The target is the sporulation protein YqfC from a Syntrophomonadaceae bacterium, possibly a single domain of it. The site lies across several strands and their adjoining loops, and the binder is an antibody Fv. All structures and effects described here are computed, and none rests on a binding measurement.

Target sequence: MPRNPGDKIEKLMGDMLDLPKDLVLELPRLIIIGNKELYLQNHKGIIDYSHELIRINLVRGYLEVQGESLQIRTIIPDEITIAGKISGVKFIE

Starting design: VH: QVQLQESGPGLVKPSETLSLTCSVSGGSINSNVWTWIRQPPGKGLEWVGYIISGRHTNYNPSLKSRITISVAPSKNHFSLELTSMTAADTAVYYCARGPDSSPFSFAYWGQGTLVTVSS VL: DIVMTQSPVSLPVTPGEPASISCNSSQSLLGFDDDNLLDWYLQKPGQSPKLMIYLASNRAFGVPDRFSGSGSGTDFTLKISRVEAEDVGVYYCMQEIDHPLTFGPGTRVDIK

Predicted complex (target, then binder):
């Protein structure tokens, strides 16, 4: 399947998924489906959680998710899932 | 697997501070959601609050600024402090946790500890 | 705060018969990922609550298949297809969509 244009990191990670060595890279991997669901891999834990603002620690800086009715749906060691009406996503260093 | 156990005094005088500890095994206190829930004798369940990732807290507004929930990472414990205790705070206090895939569906509970407020 | 209500308040049952418990919320519990954020607990006499059903319809680990949950939005039902003596206790629903997390007032299930 072709990947979205302009996502050079996702292409590199896609090619590297056939090679287990790529799993040692600790880059955050962010997937957003519409404005409703967000999946973050390789996070360093939650800093703040409200239904309007979620902050998630990263290897460098943090991710800020803004919206309405935000819920953390899963917390597993390397992945957080958020659902809600997402209005903004920012990487902050 | 994950096991939780509450400890603390069973009797607290009015206006004093309750301090409870939940001992955790089978998981790191610095990750996931760790929750306090209470139940007055013969009554229903009331969510007190939680601490998430050992850092961020959410508290029941009905208890407002009387609550502090914190962690002691070296002992893998989390704690509840509730100030200005009254008879309305007499309850069984539970610590609880959900599985990773549904962190607010509380699958793991301590045995509960009764706290009585009496003069 | 989301107000949770349950009916009936008390439900006397005969072993082997079906039972049905209702839970109603003052606001929709349907999340943006189409899950209903509603859980069911059983508290047997003298015990801690035990998670029975999570996200409206999923049986928790070790829960017998005679227990089922259904519903969406504001109206939810827990059903026991054939009640057993061990099913006695108080059943609570809880919403996890908004803070504060709130429980229903409970439904007491007893053997007649």
């Amino acid at each position: 399947m072709p990947r979205n244009p302009g996502d050079k990191i996702e292409k590199l990670m896609g090619d590297m998924l056939d090679l287990p060595k790529d799993l040692v890279l600790e880059l955050p991997r962010l997937i957003i489906i519409g404005n409703k669901e967000l999946y973050l891999q390789n996070h360093k834990g939650i800093i703040d959680y409200s239904h309007e603002l979620i902050r998630i620690n990263l290897v460098r800086g943090y991710l800020e998710v803004q919206g309405e009715s935000l819920q953390i749906r899963t917390i597993i060691p390397d992945e957080i899932t958020i659902a809600g009406k997402i209005s903004g996503v920012k990487f902050i260093e | 697997q994950v096991q939780l156990q509450e400890s603390g005094p069973g009797l607290v005088k009015p206006s004093e501070t309750l301090s409870l500890t939940c001992s955790v095994s089978g998981g790191s206190i610095n990750s996931n959601v760790w929750t306090w829930i209470r139940q007055p004798p013969g009554k229903g369940l009331e969510w007190v609050g939680y601490i998430i990732s050992g850092r961020h807290t959410n508290y029941n507004p009905s208890l407002k600024s009387r609550i502090t929930i914190s962690v002691a990472p070296s002992k893998n414990h989390f704690s509840l402090e509730l100030t200005s205790m009254t008879a309305a705070d007499t309850a069984v206090y539970y610590c609880a946790r959900g599985p990773d895939s549904s962190p607010f569906s509380f699958a793991y509970w301590g045995q509960g500890t009764l706290v009585t407020v009496s003069s | 705060d989301i107000v949770m209500t349950q009916s009936p308040v008390s439900l006397p049952v005969t072993p082997g018969e079906p039972a049905s418990i209702s839970c109603n919320s003052s606001q929709s519990l349907l999340g943006f990922d189409d899950d209903n954020l509603l859980d069911w607990y059983l508290q047997k006499p003298g015990q801690s609550p035990k998670l029975m059903i999570y996200l409206a319809s999923n049986r928790a680990f070790g829960v017998p298949d005679r227990f089922s949950g259904s519903g969406s939005g504001t109206d939810f039902t827990l059903k026991i297809s054939r009640v057993e003596a061990e099913d006695v206790g108080v059943y609570y629903c809880m919403q996890e969509i908004d803070h504060p997390l709130t429980f229903g007032p409970g439904t007491r299930v007893d053997i007649k």

Numbering is sequential along each chain. Binder residues are marked VH or VL, and unmarked residues belong to the target. Initially, CDR-H2 covers Ile46 to Tyr49, and CDR-H3 lies along Arg73 to Ile76. CDR-L1 reaches Lys36, Ser69, Gln71, Arg73 and Ala83 to Lys85, while CDR-L3 meets Tyr49, His51 and Gln71.

The first mutant combines VL Asp33Glu, Leu37Asp and Asp98Glu, with a large predicted loss. No reliable complex emerges. The changes lengthen the acidic partners of Arg73 and His51 and put a charge where leucine packed against Gln71, any of which could disturb the fit.

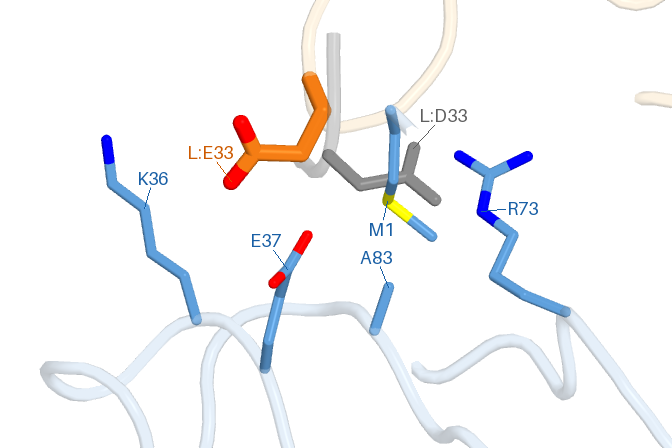
VL Asp33Glu near Lys36, Glu37, Arg73 and Ala83, with the old side chain gray, the new one orange and target residues blue. Only one of the repeated predictions is pictured each time, with dashes for its possible hydrogen bonds; a bond that most other predictions lack is treated as absent in the text.

VL Leu37Val with Ile97Val is predicted to weaken binding greatly. Both original residues meet Gln71, the first by packing and the second through a backbone hydrogen bond. Shorter side chains may leave this region underfilled, although the mutant's placement is too uncertain to tell.

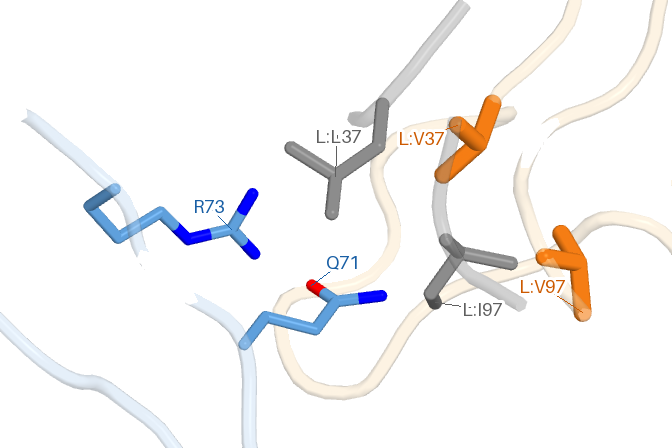
VL Ile97Val and Leu37Val beside Gln71 and Arg73.

With VH Asn32Arg, Ile52Thr and Phe104Met plus VL Ile97Leu, computed binding goes down sharply, and the docking becomes unreliable. VH Ile52 had packed against Ile46 and Ile75, and VH Phe104 against Tyr49, so reduced hydrophobic and aromatic packing is a plausible cause.

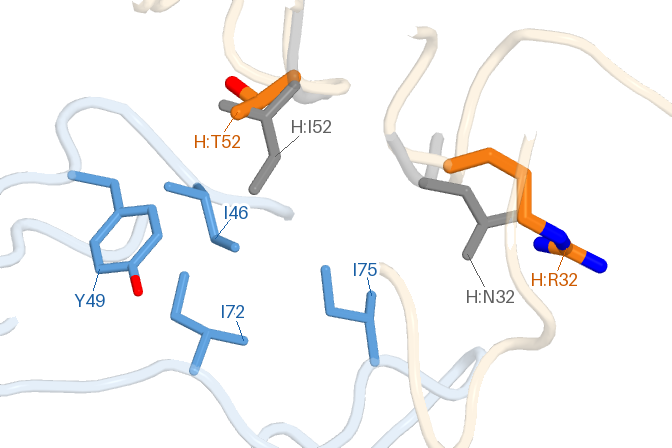
VH Ile52Thr and Asn32Arg, overlaid on the earlier pose, with Ile46, Tyr49, Ile72 and Ile75.

VH Arg55Pro and Asp100Thr with VL Phe32His and Asp35Glu are computed to be strongly unfavorable. The replaced residues contacted Ile47, Ile75 and Ile76, the patch around Lys36, and Arg73, respectively. Proline could distort CDR-H2 and histidine offers a more polar ring, but no dependable structure supports either explanation.

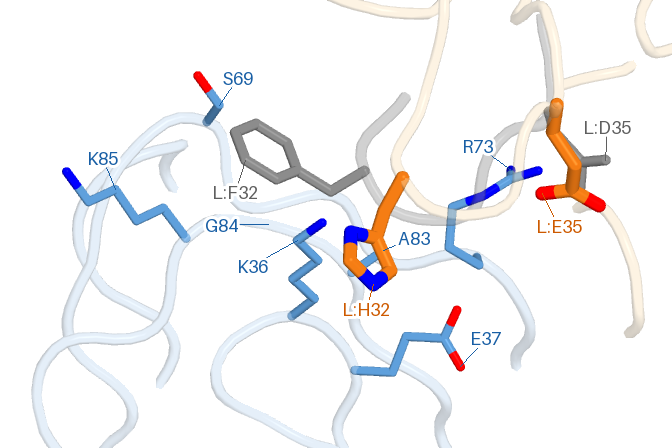
VL Phe32His and Asp35Glu, overlaid on the earlier pose, with Lys36, Ser69, Arg73 and Lys85.

Combining VH Ser101His and Pro103Trp with VL Leu37Thr and His99Ser gives a large predicted loss and no settled binding mode. Tryptophan may crowd the Arg73 to Ile75 stretch where proline sat, while serine removes the VL ring that met Tyr49 and His51.

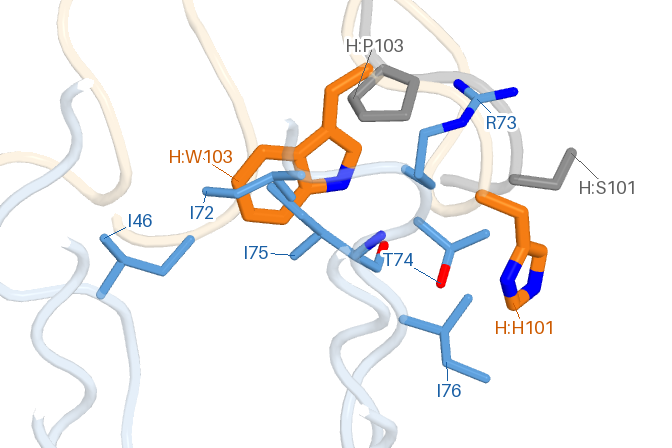
VH Pro103Trp and Ser101His, overlaid on the earlier pose, along Ile72 to Ile76.

For VH Ser53Ala and Asp100Ser with VL Leu37His, computed binding falls steeply. Alanine cannot make the hydroxyl hydrogen bond to the Ile46 backbone, and the residues packing on Ile76 and Gln71 also change. The resulting geometry is unresolved.

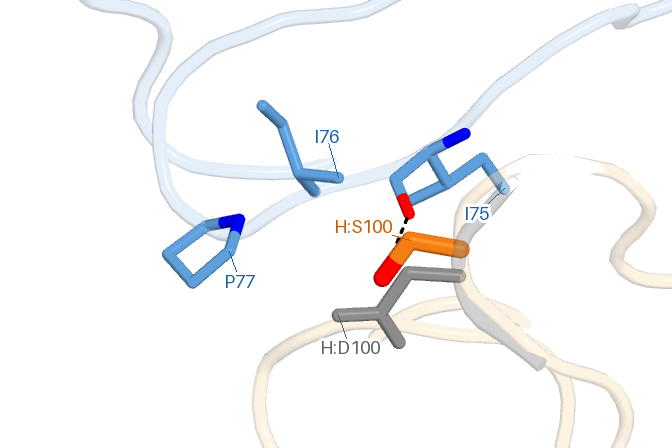
VH Asp100Ser near Ile75, Ile76 and Pro77.

VH Asn32His and Ser101Asn with VL Phe32Tyr leave predicted binding about the same. Both VH positions remain at the margin of the interface. The tyrosine keeps the phenylalanine's packing on Lys36, Gly84 and Lys85 but not Ser69, and a hydrogen bond to His51 shifts from VL His99 to VL Ile97. The starting design is retained.

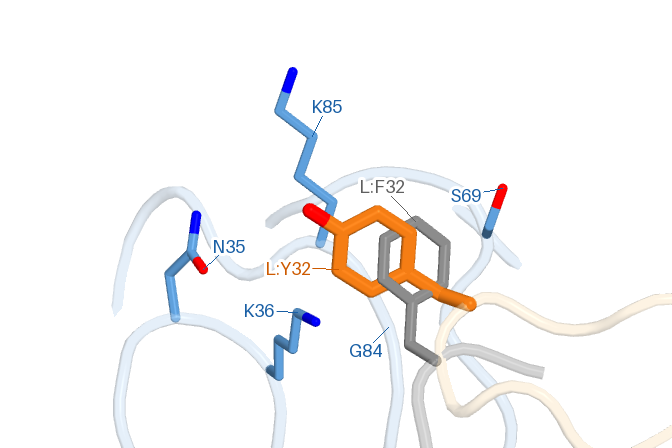
VL Phe32Tyr among Lys36, Ser69, Gly84 and Lys85.

VH Arg55Lys with VL Leu37Ile and Ile97Tyr is predicted to weaken binding severely. The original residues contacted Ile47 and Gln71. Two of the changes are conservative, yet the complex cannot be modelled with confidence, and the cause remains unclear.

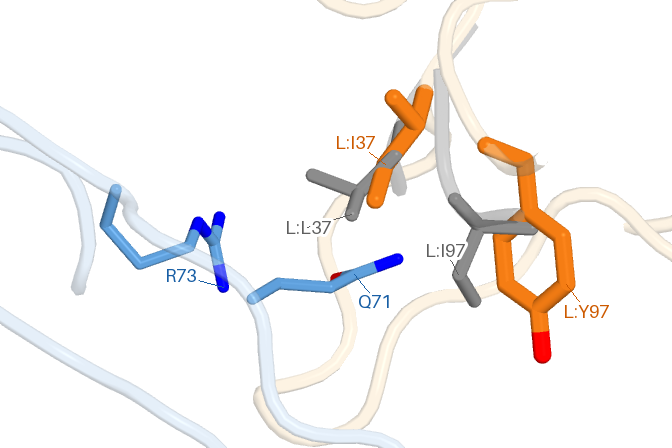
VL Ile97Tyr and Leu37Ile beside Gln71 and Arg73.

VH Asn32Tyr and Pro103Ala with VL Phe32Tyr and Ile97Phe give a predicted gain, making this the best design so far. VH Tyr32 packs on Ile76 and Pro77, where asparagine only grazed Ile75. VH Ala103 rests against Thr74 and forms a backbone hydrogen bond with Arg73, possibly using the amide hydrogen that proline lacks. VL Tyr32 covers Lys36, Gly84 and Lys85, and VL Phe97 preserves the backbone bond to Gln71. Together the changes appear to outweigh lost hydrogen bonds to Ile46 and Ile75 and the approach of VL Asp33 to the like-charged Glu37.

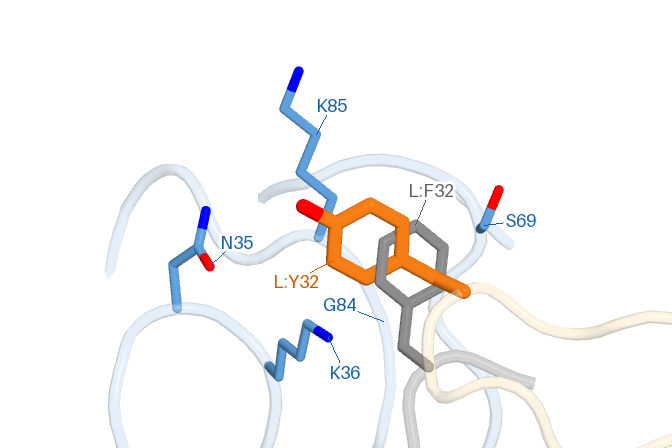
VL Phe32Tyr with Asn35, Lys36, Ser69, Gly84 and Lys85.

On this new background, VH Arg55Trp and Phe104Tyr with VL Tyr32Met are computed to be highly unfavorable. No trustworthy arrangement is found. The mutant adds bulk near Ile47, adds a hydroxyl to the ring facing Tyr49, and removes the ring covering Lys36, so several explanations are possible.

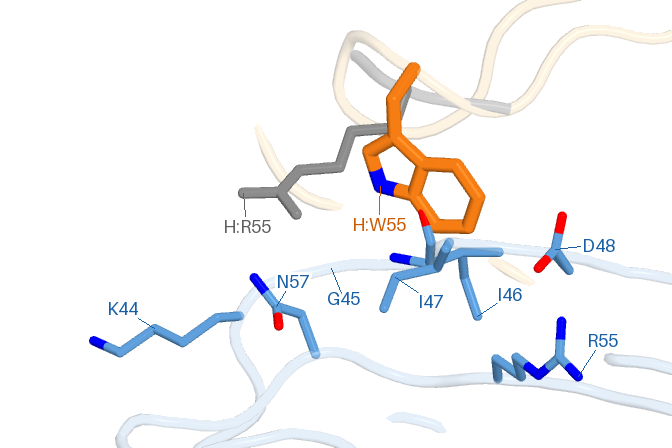
VH Arg55Trp, overlaid on the earlier pose, beside Lys44 to Asp48.

With VH Tyr32Leu, Asp100Gly and Ser101Ile plus VL Tyr32Phe, computed binding goes down. VH Leu32 reaches Ile76 but not Pro77. VH Gly100 restores a backbone bond to Ile75 but gives up packing on Ile76, and VH Ile101 stays peripheral. VL Phe32 keeps the tyrosine's contacts, suggesting that thinner coverage of Ile76 and Pro77 contributes to the loss.

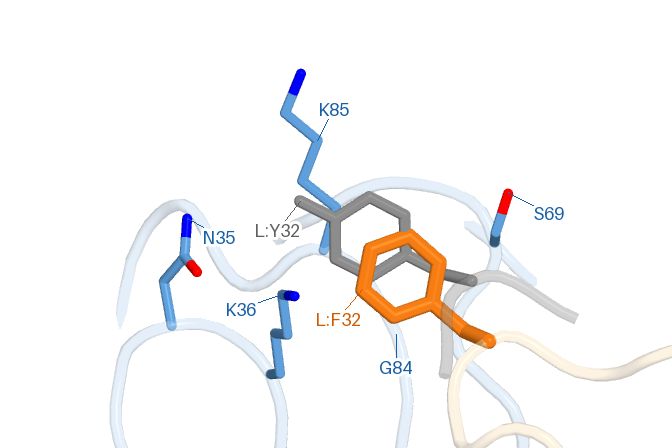
VL Tyr32Phe among Lys36, Ser69, Gly84 and Lys85.

VH Ser53Met, Ser102Asp and Ala103Leu with VL Tyr32Glu produce a large predicted loss, leaving the orientation undetermined. Larger side chains replace small ones against Gly45 and Thr74. Glutamate might seem suited to Lys36 and Lys85, but it sacrifices the ring that packed against them.

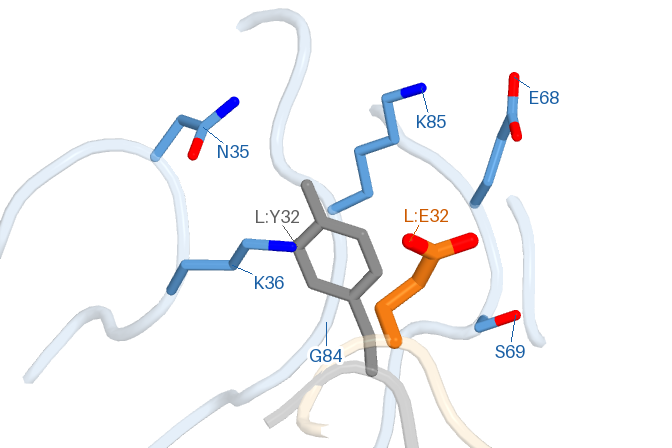
VL Tyr32Glu near Lys36, Glu68 and Lys85.

The pair VH Ser31Glu and Ser53Lys is predicted to weaken binding drastically. The serines sat against Pro77 and Gly45, neither of which offers a charged partner. Long, charged replacements may fit poorly here, though their contacts cannot be established.

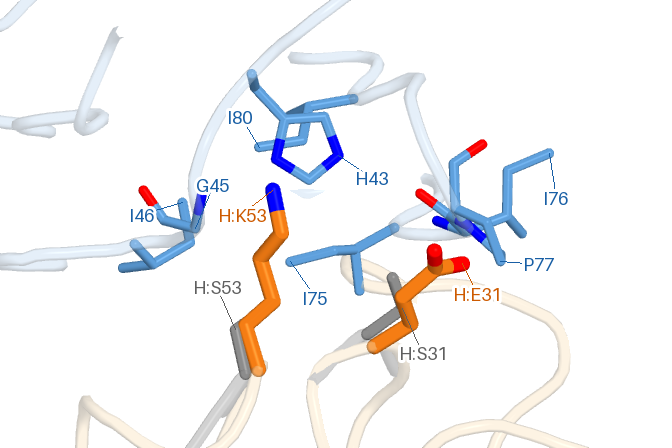
VH Ser53Lys and Ser31Glu, overlaid on the earlier pose, with Gly45, Ile46, Ile76 and Pro77.

VH Tyr32Arg and Ala103Leu with VL Asp35Ser and Phe97Tyr are computed to be very unfavorable, with no credible docking. The changes remove the ring on Ile76 and Pro77, enlarge the residue against Thr74, and eliminate an acidic partner of Arg73. Their separate effects are unknown.

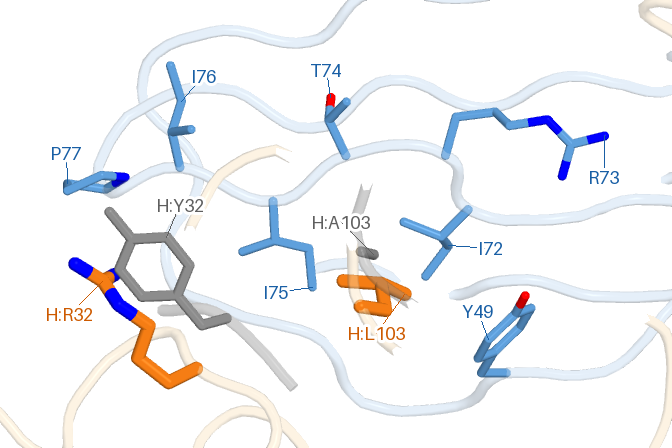
VH Ala103Leu and Tyr32Arg with Tyr49 and Ile72 to Pro77.

VH Ser101Asn with VL Gly31Ala and Asp35Glu is predicted to strengthen binding, and all three changes are carried forward. VH Asn101 and VL Ala31 make only glancing contacts, and VL Glu35 loses the aspartate's salt bridge to Arg73. VH Ser53 regains its hydrogen bond to the Ile46 backbone, but the local contacts do not readily explain the gain.

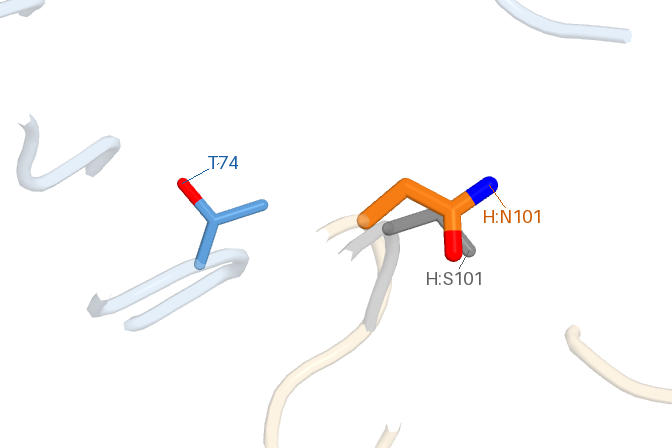
VH Ser101Asn beside Thr74.

With VH Arg55Tyr and Ser102Gln plus VL Ala31Trp, computed binding drops far below that of the best design so far. The tryptophan makes new contacts with His51 and Ser69 to Gln71, including a hydrogen bond to the Ser69 backbone. However, VH Tyr55 lacks the arginine's packing on Ile47, and contacts lapse between VH Ser53 and Ile46, VH Ala103 and Thr74, and VL Asp33 and Ala83. The added bulk may shift the Fv at the expense of existing contacts.

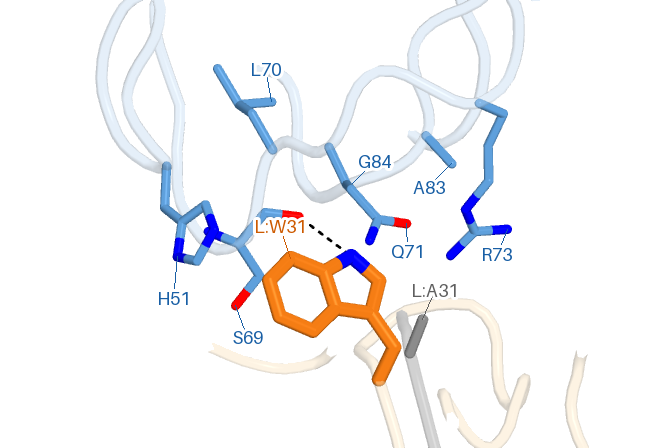
VL Ala31Trp with His51, Ser69, Leu70 and Gln71.

VH Arg55Gly with Pro99Ser yields a predicted gain and becomes the best design so far. Glycine gives up the packing on Ile47, but VH His56 now packs on both Ile46 and Ile47, while losing its hydrogen bond to Tyr49. VH Ser53 bonds to Ile46 through its backbone instead of its side chain. VH position 99 has no lasting target contact before or after, so either change might act by letting a loop settle differently.

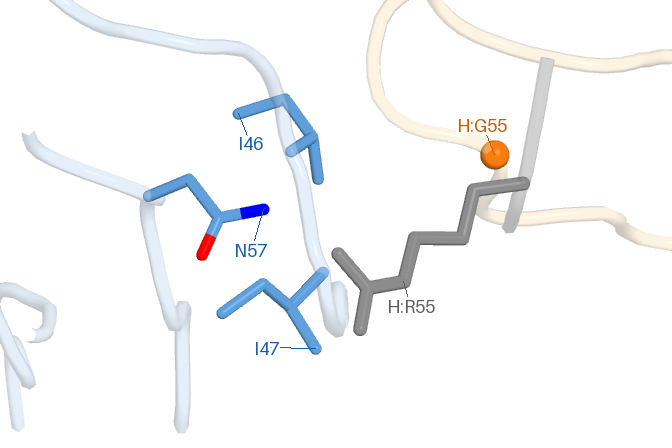
VH Arg55Gly near Ile46, Ile47 and Asn57.

VH Ser53Arg with VL Tyr32Leu and Leu37Ile is computed to be unfavorable. VH Arg53 keeps the backbone bond to Ile46 and packs on Lys44 and Gly45, but brings its positive charge near that of Lys44. VL Leu32 exchanges contact with Lys36 for Ser69, and VL Ile37 largely loses the leucine's packing on Arg73. Repulsion and looser packing could both contribute.

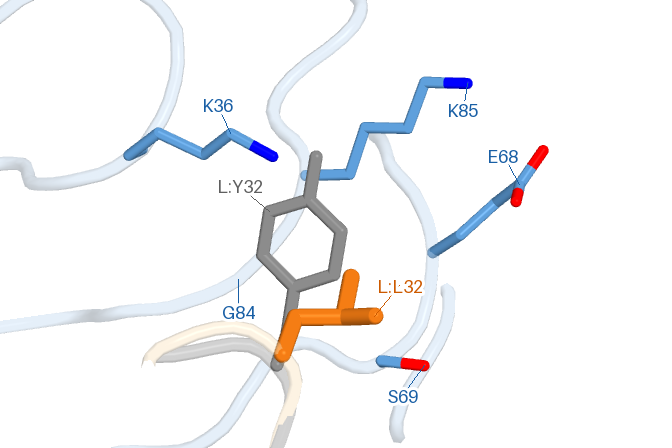
VL Tyr32Leu among Lys36, Ser69, Gly84 and Lys85.

The best design overall carries VH Asn32Tyr, Arg55Gly, Pro99Ser, Ser101Asn and Pro103Ala with VL Gly31Ala, Phe32Tyr, Asp35Glu and Ile97Phe. It has a confidently modelled interface and a large predicted gain over the start.

Final design: VH: QVQLQESGPGLVKPSETLSLTCSVSGGSINSYVWTWIRQPPGKGLEWVGYIISGGHTNYNPSLKSRITISVAPSKNHFSLELTSMTAADTAVYYCARGSDNSAFSFAYWGQGTLVTVSS VL: DIVMTQSPVSLPVTPGEPASISCNSSQSLLAYDDENLLDWYLQKPGQSPKLMIYLASNRAFGVPDRFSGSGSGTDFTLKISRVEAEDVGVYYCMQEFDHPLTFGPGTRVDIK

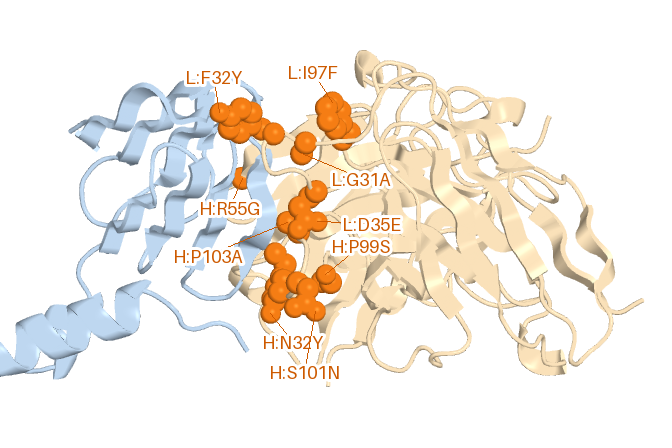
The final complex, with the target pale blue, the binder pale orange and side chains that differ from the start as orange spheres.

Because every mutant combines changes, preferences at single positions are inferences. The predictions favor hydrophobic and aromatic coverage of this site: VH Tyr32 on Ile76 and Pro77, VH Ile52 on Ile46 and Ile75, VH His56 along Ile46 to Tyr49, and VH Phe104 on Tyr49. An aromatic ring at VL 32 suits Lys36, Gly84 and Lys85. Small residues at VH 53 and 103, here serine and alanine, accompany backbone hydrogen bonds to Ile46 and Arg73, with glycine favored nearby at VH 55. Arg73 also takes a salt bridge from VL Asp33 and packing from VL Leu37, while VL Phe97 and Asp98 hydrogen bond to Gln71 and His51.

The predictions argue against bulky residues at VH 53 and 103, added positive charge near Lys44, large aromatics at VH 55 or VL 31, and loss of the ring at position 32 of either chain. They also favor keeping VL Leu37, since every mutant that replaces it shows a predicted loss.